The surface covered by the binder is centered on an exposed strand of the target, a BFN domain-containing protein from Oscillatoriales. The strand mixes charged and greasy side chains, and it is flanked by a loop and by helical segments that add an oily patch and several acidic groups. Each shift in binding described here was predicted, not measured, and the structures are computed models too.

Target sequence: MNINDIKIAFISCFDFEDGNVIRGSILVTDYETKPLEFRVTEPIRPTNFQETLYGELLKEHIFVELIAAPLLTATETKSQLILVQEPLLLEINTRQEIPTILVIREDEPQYGLKTSTVQLNSINSNYPPLILTTSDNFSTELESIAKQLESIYYRRNILEPFDRSQLACQQVHEQNDKGVE

Starting binder, 64 residues: MKKNRSWSEVRGKRFRDKDGDIYTVKLAISDIFKPGHFDARIFNVKTGKYYLIDNDELDEMEEV

In silico complex, binder last:
């Protein structure tokens, strides 16, 4: 595949209303981060019974089963790579074959990372150093994926699509809030 | 005939397909580049299986 044909999916989960509402989004871009498709879930409000019965598993259930898996199925534009900032979303790698890579800033806390990591730098830009990791089943591909991302990161901030998604999701939530009872 | 139901119009409602199976609608996913389009996660109440269909496919079902 030509690097100019790569499409990247950015999957995020966002809290609203003091953490009582969750929405998920998927933004698919080309190699220059140009938006090709953007999907947003309707609000998910966990019930008190769900909080009690799932306990510590609730976040993973919501993020993966209720958000990421349906978003990937619904999305029409095919991507070759998935980027996430939430470690719980690495579980997507057990449900489908597109590599999902966790992207975090090197200067951010990295608590509980038990998998090998690869550093991603952008020598010719002001973009921060990044740490990449994935689940065990894609760990042998991680260095090759990092080289592909390096060629993009040289020209485009690959964290900026996550910021775009947050703002767009906030706008969707504010529109829907006008008619909600 | 075109049906432009919103999430609020389908949320929690039951639908029957041509084979008589009954589904409830659990989640919707909108498409920002295609206003009015959404995909619905539906639950077959008998088999316990989930499916994802768009609003055109859902409009072919009978609300019950």
């Amino acid at each position: 595949m030509n690097i100019n044909d790569i499409k990247i999916a950015f999957i995020s989960c966002f809290d609203f209303e003091d953490g009582n509402v969750i929405r998920g989004s998927i933004l698919v871009t080309d190699y220059e981060t140009k938006p090709l498709e953007f999907r947003v879930t309707e609000p998910i409000r966990p019930t008190n019974f769900q909080e009690t019965l799932y306990g510590e598993l609730l976040k993973e259930h919501i993020f993966v089963e209720l958000i990421a898996a349906p978003l990937l199925t619904a999305t029409e534009t095919k991507s070759q790579l998935i980027l996430v900032q939430e470690p719980l979303l690495l579980e997507i790698n057990t449900r489908q074959e597109i590599p999902t890579i966790l992207v975090i800033r090197e200067d951010e806390p990295q608590y509980g990372l038990k998998t090998s990591t690869v550093q991603l730098n952008s020598i010719n830009s002001n973009y921060p150093p990044l740490i990449l990791t994935t689940s065990d089943n894609f760990s042998t591909e991680l260095e090759s994926i990092a080289k592909q991302l390096e060629s993009i990161y040289y020209r485009r901030n690959i964290l900026e699509p996550f910021d775009r998604s947050q703002l767009a999701c906030q706008q969707v939530h504010e529109q829907n809030d006008k008619g909600v009872e | 005939m075109k049906k432009n139901r919103s999430w609020s119009e389908v949320r929690g409602k039951r639908f029957r397909d041509k084979d008589g199976d009954i589904y409830t609608v659990k989640l919707a996913i909108s498409d920002i580049f295609k206003p009015g389009h959404f995909d619905a996660r539906i639950f077959n109440v008998k088999t316990g299986k989930y499916y994802l269909i768009d609003n055109d496919e859902l409009d072919e079902m009978e609300e019950v």

The starting binder laid its second strand and the loop after it (Leu27 to Lys34) along target residues Leu36 to Ile44. Backbone hydrogen bonds joined binder Ala28, Ser30 and Ile32 to target Glu42, Val40 and Phe38. Binder Ile29 reached the target's oily patch at Pro70, Leu71 and Ala74, and binder Leu52 covered Thr73 and Ala74. Charge pairs formed the rim: binder Asp39 with target Arg39, Lys34 with Glu76, and Arg41 with Glu65. This design was the first reference.

## Candidate 1: Asp31Gln, Lys34His, Asp39Trp

In the reference, binder Asp31 lay against target Arg39 but near the like-charged Glu37. Lys34 formed a salt bridge with target Glu76, and Asp39 formed one with target Arg39 while touching Ala74. With all three replaced, the candidate scored far below the reference, which stayed in place. The model gave no trustworthy placement, so no new contacts can be read. Losing charged partners may have contributed, but the three effects cannot be separated.

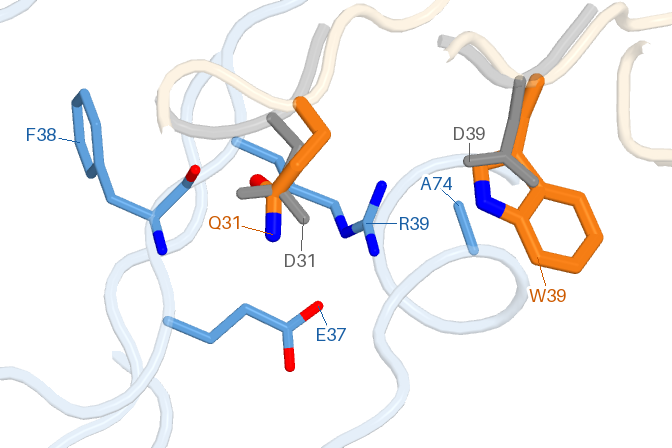
Asp31Gln and Asp39Trp beside target Glu37, Phe38, Arg39 and Ala74, with old side chains in gray, new ones in orange and the target in blue. In every panel, a dashed line is a polar contact in that particular model; only those that persist from model to model count as bonds in the text.

## Candidate 2: Trp7Arg

Trp7, in a binder loop, rested on target Glu42. Replacing it with arginine left predicted binding about unchanged, and the reference was kept. Arg7 made only marginal contact with target Glu42 and Asn176. Elsewhere, binder Arg11 moved onto Glu42, while binder Arg41 lost its salt bridge with target Glu65. These shifts may have roughly offset each other.

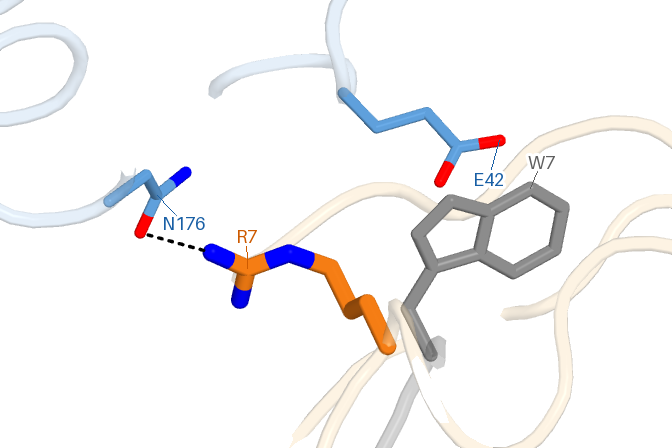
Trp7Arg near target Glu42 and Asn176.

## Candidate 3: Ile29Val, Asp31Asn, Ile32Ala

Binder Ile29 packed against target Arg39, Thr41, Pro70, Leu71 and Ala74, and its backbone bonded to Arg39. Asp31 sat on Arg39, near Glu37. Ile32 covered Phe38, Val40 and Val172 and paired with Phe38 through the backbone. Computed binding went down sharply, so the reference held. Again the model offered no reliable pose. Two substitutions removed greasy bulk, a plausible cause, though this candidate alone cannot assign blame.

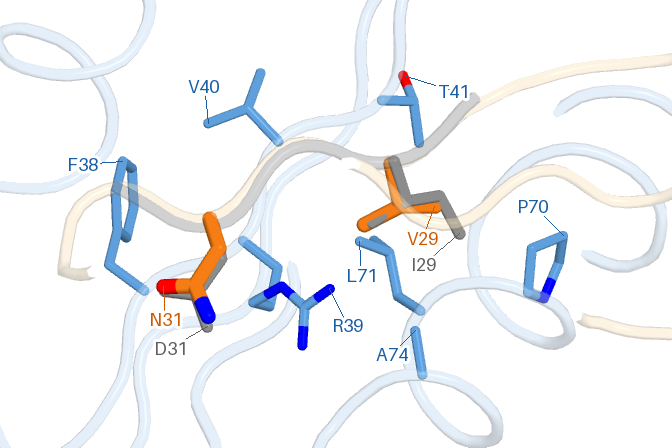
Ile29Val and Asp31Asn beside target Phe38, Arg39, Val40, Thr41, Pro70, Leu71 and Ala74.

## Candidate 4: Ser30Ala

Ser30, mid-strand in the binder, made backbone hydrogen bonds to target Arg39 and Val40. With alanine there, the candidate outperformed the reference in silico and replaced it. Ala30 kept the bond to Val40, while the backbone bonds from binder residues 29 and 30 to Arg39 disappeared. In exchange, Trp7 gained contact with target Thr41, and Arg11 gained a salt bridge with Glu42. Those new contacts probably outweighed the lost ones.

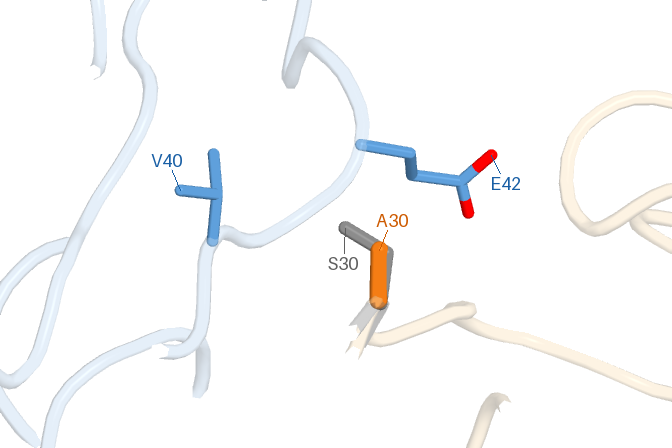
Ser30Ala beside target Val40 and Glu42.

## Candidate 5: Leu27Val

Leu27, on the same binder strand, now packed against target Thr41, Glu42 and Ile44. Valine at this position underperformed in silico, and the reference stayed. Val27 kept those contacts and added Leu66, and Ala28 touched Glu42. However, Ile32 lost Val40, and Phe33 lost Pro35 and Leu36. The smaller side chain may have supported the surrounding packing less well.

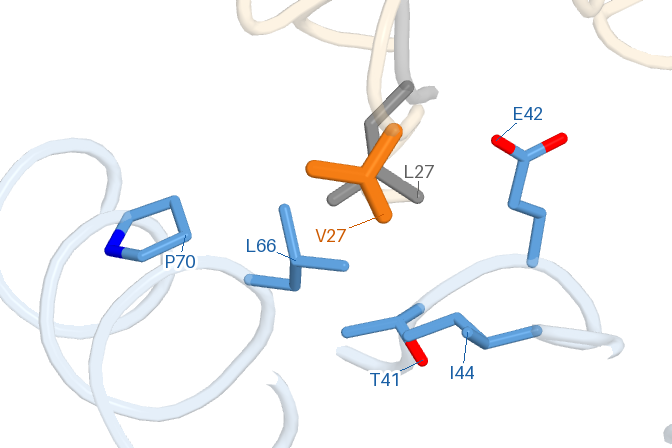
Leu27Val among target Thr41, Glu42, Ile44, Leu66 and Pro70.

## Candidate 6: Leu52Val

Leu52, on the binder's fourth strand, rested on target Thr73 and Ala74. The valine version scored above the reference and took its place. Val52 touched the same two residues, so the listed contacts do not explain the gain. They show only that a smaller greasy side chain still covered this spot.

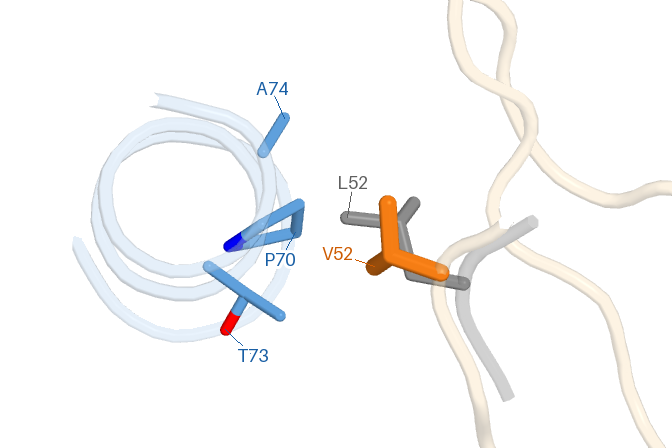
Leu52Val beside target Pro70, Thr73 and Ala74.

## Candidate 7: Asp39Tyr

Binder Asp39, on the third strand, held its salt bridge with target Arg39 and touched Ala74. Putting tyrosine there reduced predicted binding by a large margin, so the reference was retained. Tyr39 still packed on Arg39 and Ala74, and it gained a hydrogen bond to Glu76. But Lys34 lost its salt bridge with that same Glu76, and Arg11 lost a hydrogen bond to the backbone of Pro43. The bulky ring may have disturbed its neighbors.

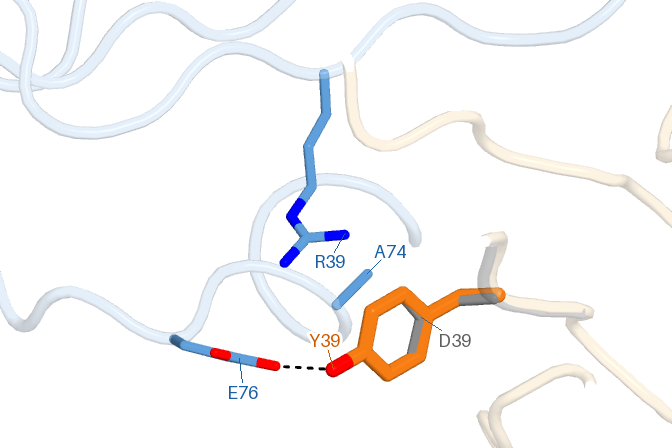
Asp39Tyr beside target Arg39, Ala74 and Glu76.

## Candidate 8: Asp31Asn

Here one of candidate 3's substitutions was tried alone. Binder Asp31 packed on target Arg39 and formed a salt bridge with it, but also sat near the like-charged Glu37. Predicted binding was essentially unchanged, and the reference stayed. Asn31 kept the packing on Arg39. Removing the negative charge gave up an attraction and a repulsion together, which may be why little changed.

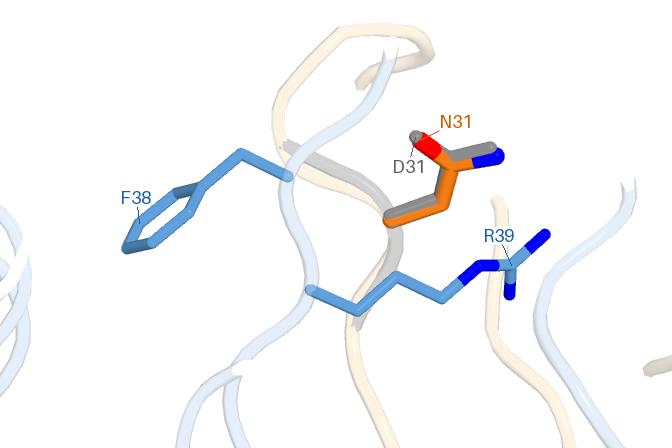
Asp31Asn beside target Phe38 and Arg39.

## Candidate 9: Ser6Asn

Ser6, in a binder loop, packed on target Glu181 and formed a hydrogen bond with it. The asparagine version scored level with the reference, which was kept. Asn6 had only slight contact with Glu181, suggesting that this polar contact at the edge counted for little in the prediction.

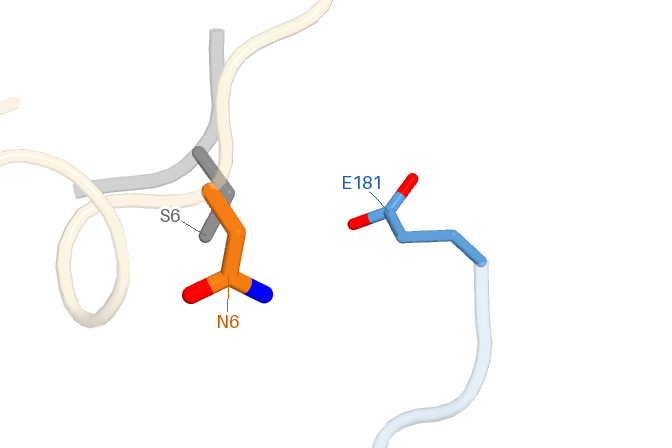
Ser6Asn beside target Glu181.

## Candidate 10: Ala30Val

Ala30, introduced by candidate 4, paired with target Val40 through the backbone and touched Val180. Changing it to valine sent computed binding down steeply, leaving the reference as it was. Val30 kept the backbone pairing but lost Val180. Nearby, Ser6 came off Glu181, Trp7 off Thr41 and Arg11 off Glu42. The extra bulk probably crowded a tight spot.

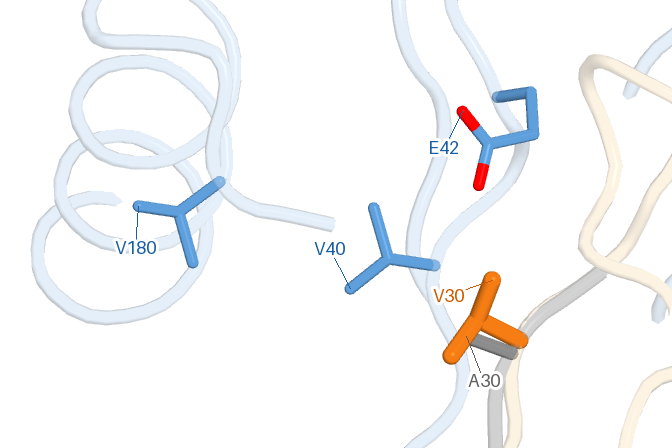
Ala30Val beside target Val40, Glu42 and Val180.

## Candidate 11: Phe33Met

Phe33, in the loop after the binder's second strand, packed against target Pro35, Leu36 and Glu37. With methionine instead, predicted binding improved, and this candidate became the reference. Met33 kept all three contacts and added Phe38. A flexible, greasy side chain may have followed this stretch of the target more closely than a rigid ring.

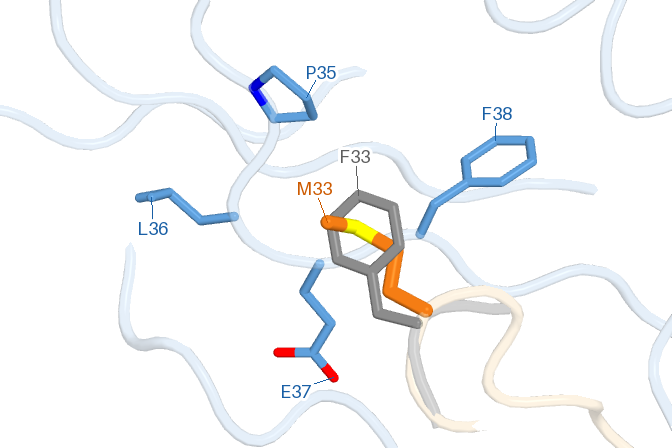
Phe33Met beside target Pro35, Leu36, Glu37 and Phe38.

## Candidate 12: Trp7Leu

By now Trp7 packed across target Thr41, Glu42, Val172, Asp177 and Val180, and its side chain bonded to the backbone of Asp177. The leucine version scored far below the reference, which remained. Leu7 only grazed Glu42 and Val180, and Ile32 lost Val180 as well. Leucine is smaller and cannot form tryptophan's hydrogen bond, which probably explains much of the drop.

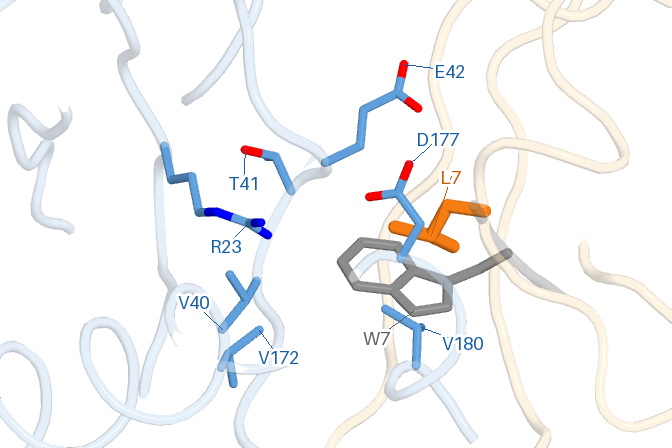
Trp7Leu among target Arg23, Val40, Thr41, Glu42, Val172, Asp177 and Val180.

## Candidate 13: Ser8Thr, Asp31Asn, Asp39Ser

Ser8 had faint contact with target Asp177 and Glu181. Binder Asp31 and Asp39 both formed salt bridges with target Arg39, and Asp39 also touched Ala74. Together the three substitutions scored above the reference, and the candidate replaced it. Thr8 lightly touched Asn176, Asn31 still packed on Arg39, and Ser39 formed a hydrogen bond to Arg39. Trp7 lost its contacts with Asp177. Asp31Asn had been neutral alone, so the gain may have come from the other two or from the combination.

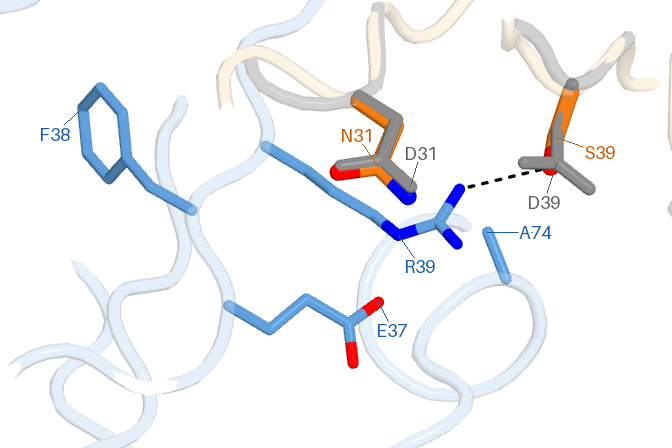
Asp31Asn and Asp39Ser beside target Glu37, Phe38, Arg39 and Ala74.

## Candidate 14: Trp7Arg, Leu27Met, Ile42Val

In the new reference, Trp7 packed on target Thr41, Glu42 and Val172, and Leu27 on Thr41, Glu42 and Ile44. Binder Ile42 had no lasting target contact. This trio underperformed in silico, so the reference stood. Arg7 formed a salt bridge with Glu181, and Met27 traded Glu42 for Pro70. Arg11 lost its bond to the backbone of Pro43. The new charge pair may not have made up for the lost aromatic packing.

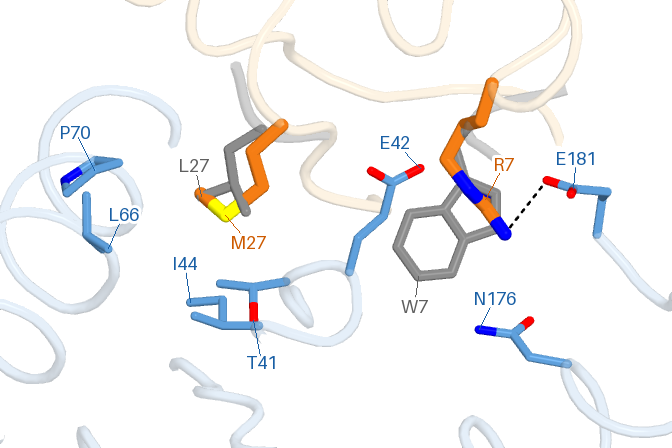
Trp7Arg and Leu27Met near target Thr41, Glu42, Ile44, Leu66, Pro70, Asn176 and Glu181.

## Candidate 15: Trp7Arg, Ile22Val, Leu27Met

Trp7 and Leu27 started from the same contacts, while binder Ile22 had no steady one. Computed binding went down, and the reference was unchanged. Arg7 only brushed Val180. Met27 kept its predecessor's contacts and added Pro70, so lost packing at position 7 is the likelier weakness, though the substitutions were not separated.

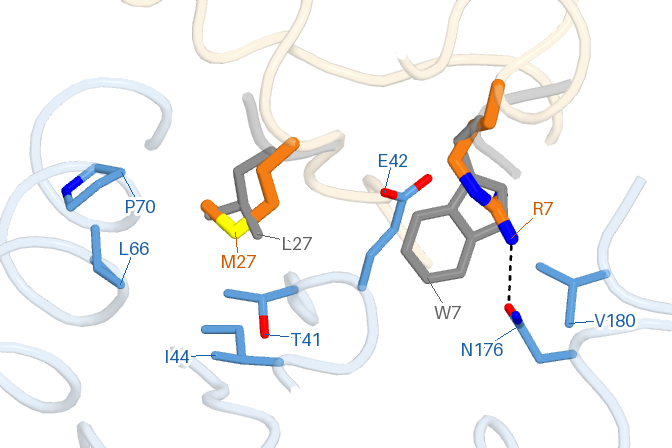
Trp7Arg and Leu27Met near target Thr41, Glu42, Ile44, Leu66, Pro70, Asn176 and Val180.

## Candidate 16: His37Asn

His37, in a binder loop, had no steady target contact. Predicted binding barely moved with asparagine there, and the reference stayed. Asn37 made faint contact with target Arg39, while binder Asp54 came near the like-charged Glu76. A position with so little contact had little to lose.

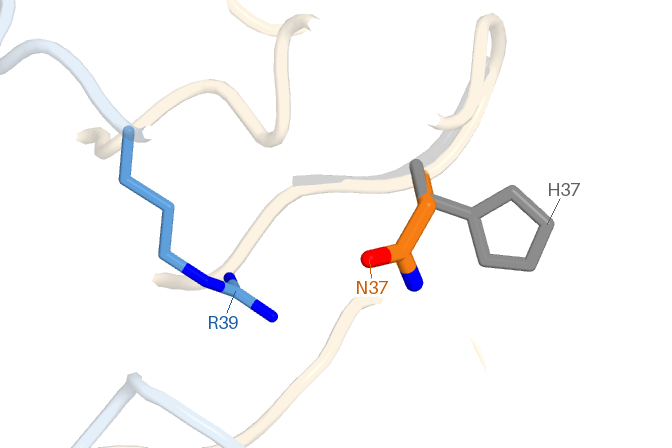
His37Asn near target Arg39.

## Candidate 17: Trp7Arg, Leu27Met, Asp54Thr

Trp7 and Leu27 again held the contacts described for candidate 14, and binder Asp54 had no steady one. The candidate scored below the reference, which was kept. Arg7 packed on Asp177 and Val180 and formed a salt bridge with Asp177, while Met27 exchanged Glu42 for Pro70. As before, an added charge pair may not have replaced tryptophan's broad packing.

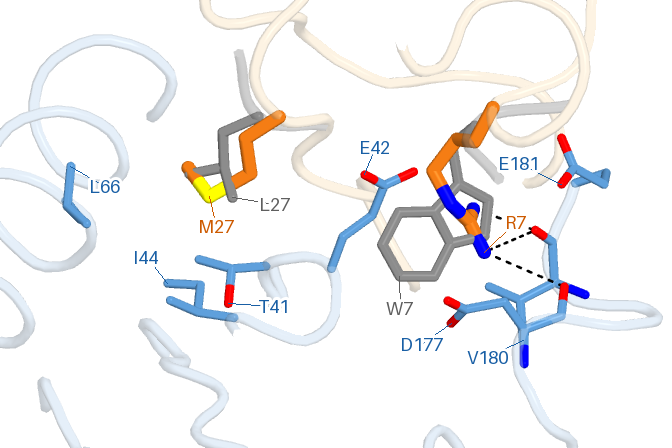
Trp7Arg and Leu27Met near target Thr41, Glu42, Ile44, Leu66, Asp177, Val180 and Glu181.

## The best design and what this target wants

The best design overall was candidate 13, which carried Ser8Thr, Ser30Ala, Asp31Asn, Phe33Met, Asp39Ser and Leu52Val. It scored far above the starting binder in silico.

Final sequence: MKKNRSWTEVRGKRFRDKDGDIYTVKLAIANIMKPGHFSARIFNVKTGKYYVIDNDELDEMEEV

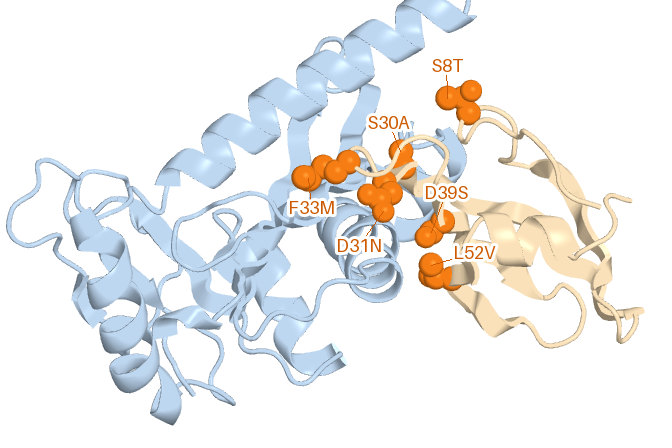
The whole final complex, with the target in pale blue, the binder in pale orange and the side chains that differ from the start as orange spheres.

The predictions favor a binder strand that pairs through its backbone with target Phe38, Val40 and Glu42. Position 30 needs a small side chain: alanine did better than serine, and valine did much worse. Around it, greasy side chains carry the interface. Leucine is favored over valine at 27, valine over leucine at 52, and methionine over phenylalanine at 33. Isoleucines at 29 and 32 look worth keeping, since trimming both came with a large loss, although Asp31Asn was changed alongside them.

Tryptophan is the safest choice at 7 once it packs broadly. Leucine there was much worse. Arginine was neutral in the starting design and appeared later only in weaker combinations that also held Leu27Met, so its own effect there remains uncertain.

At the rim, positive side chains suit the target's acidic groups: Arg11 for Glu42, Lys34 for Glu76 and Arg41 for Glu65. Facing target Arg39, position 31 tolerates aspartate or asparagine. Position 39 appears to suit a small polar residue, while tyrosine did much worse alone and tryptophan appeared in a failed combination. The main things to avoid are bulk at 30 and 39, and lost greasy packing at 7 and 27.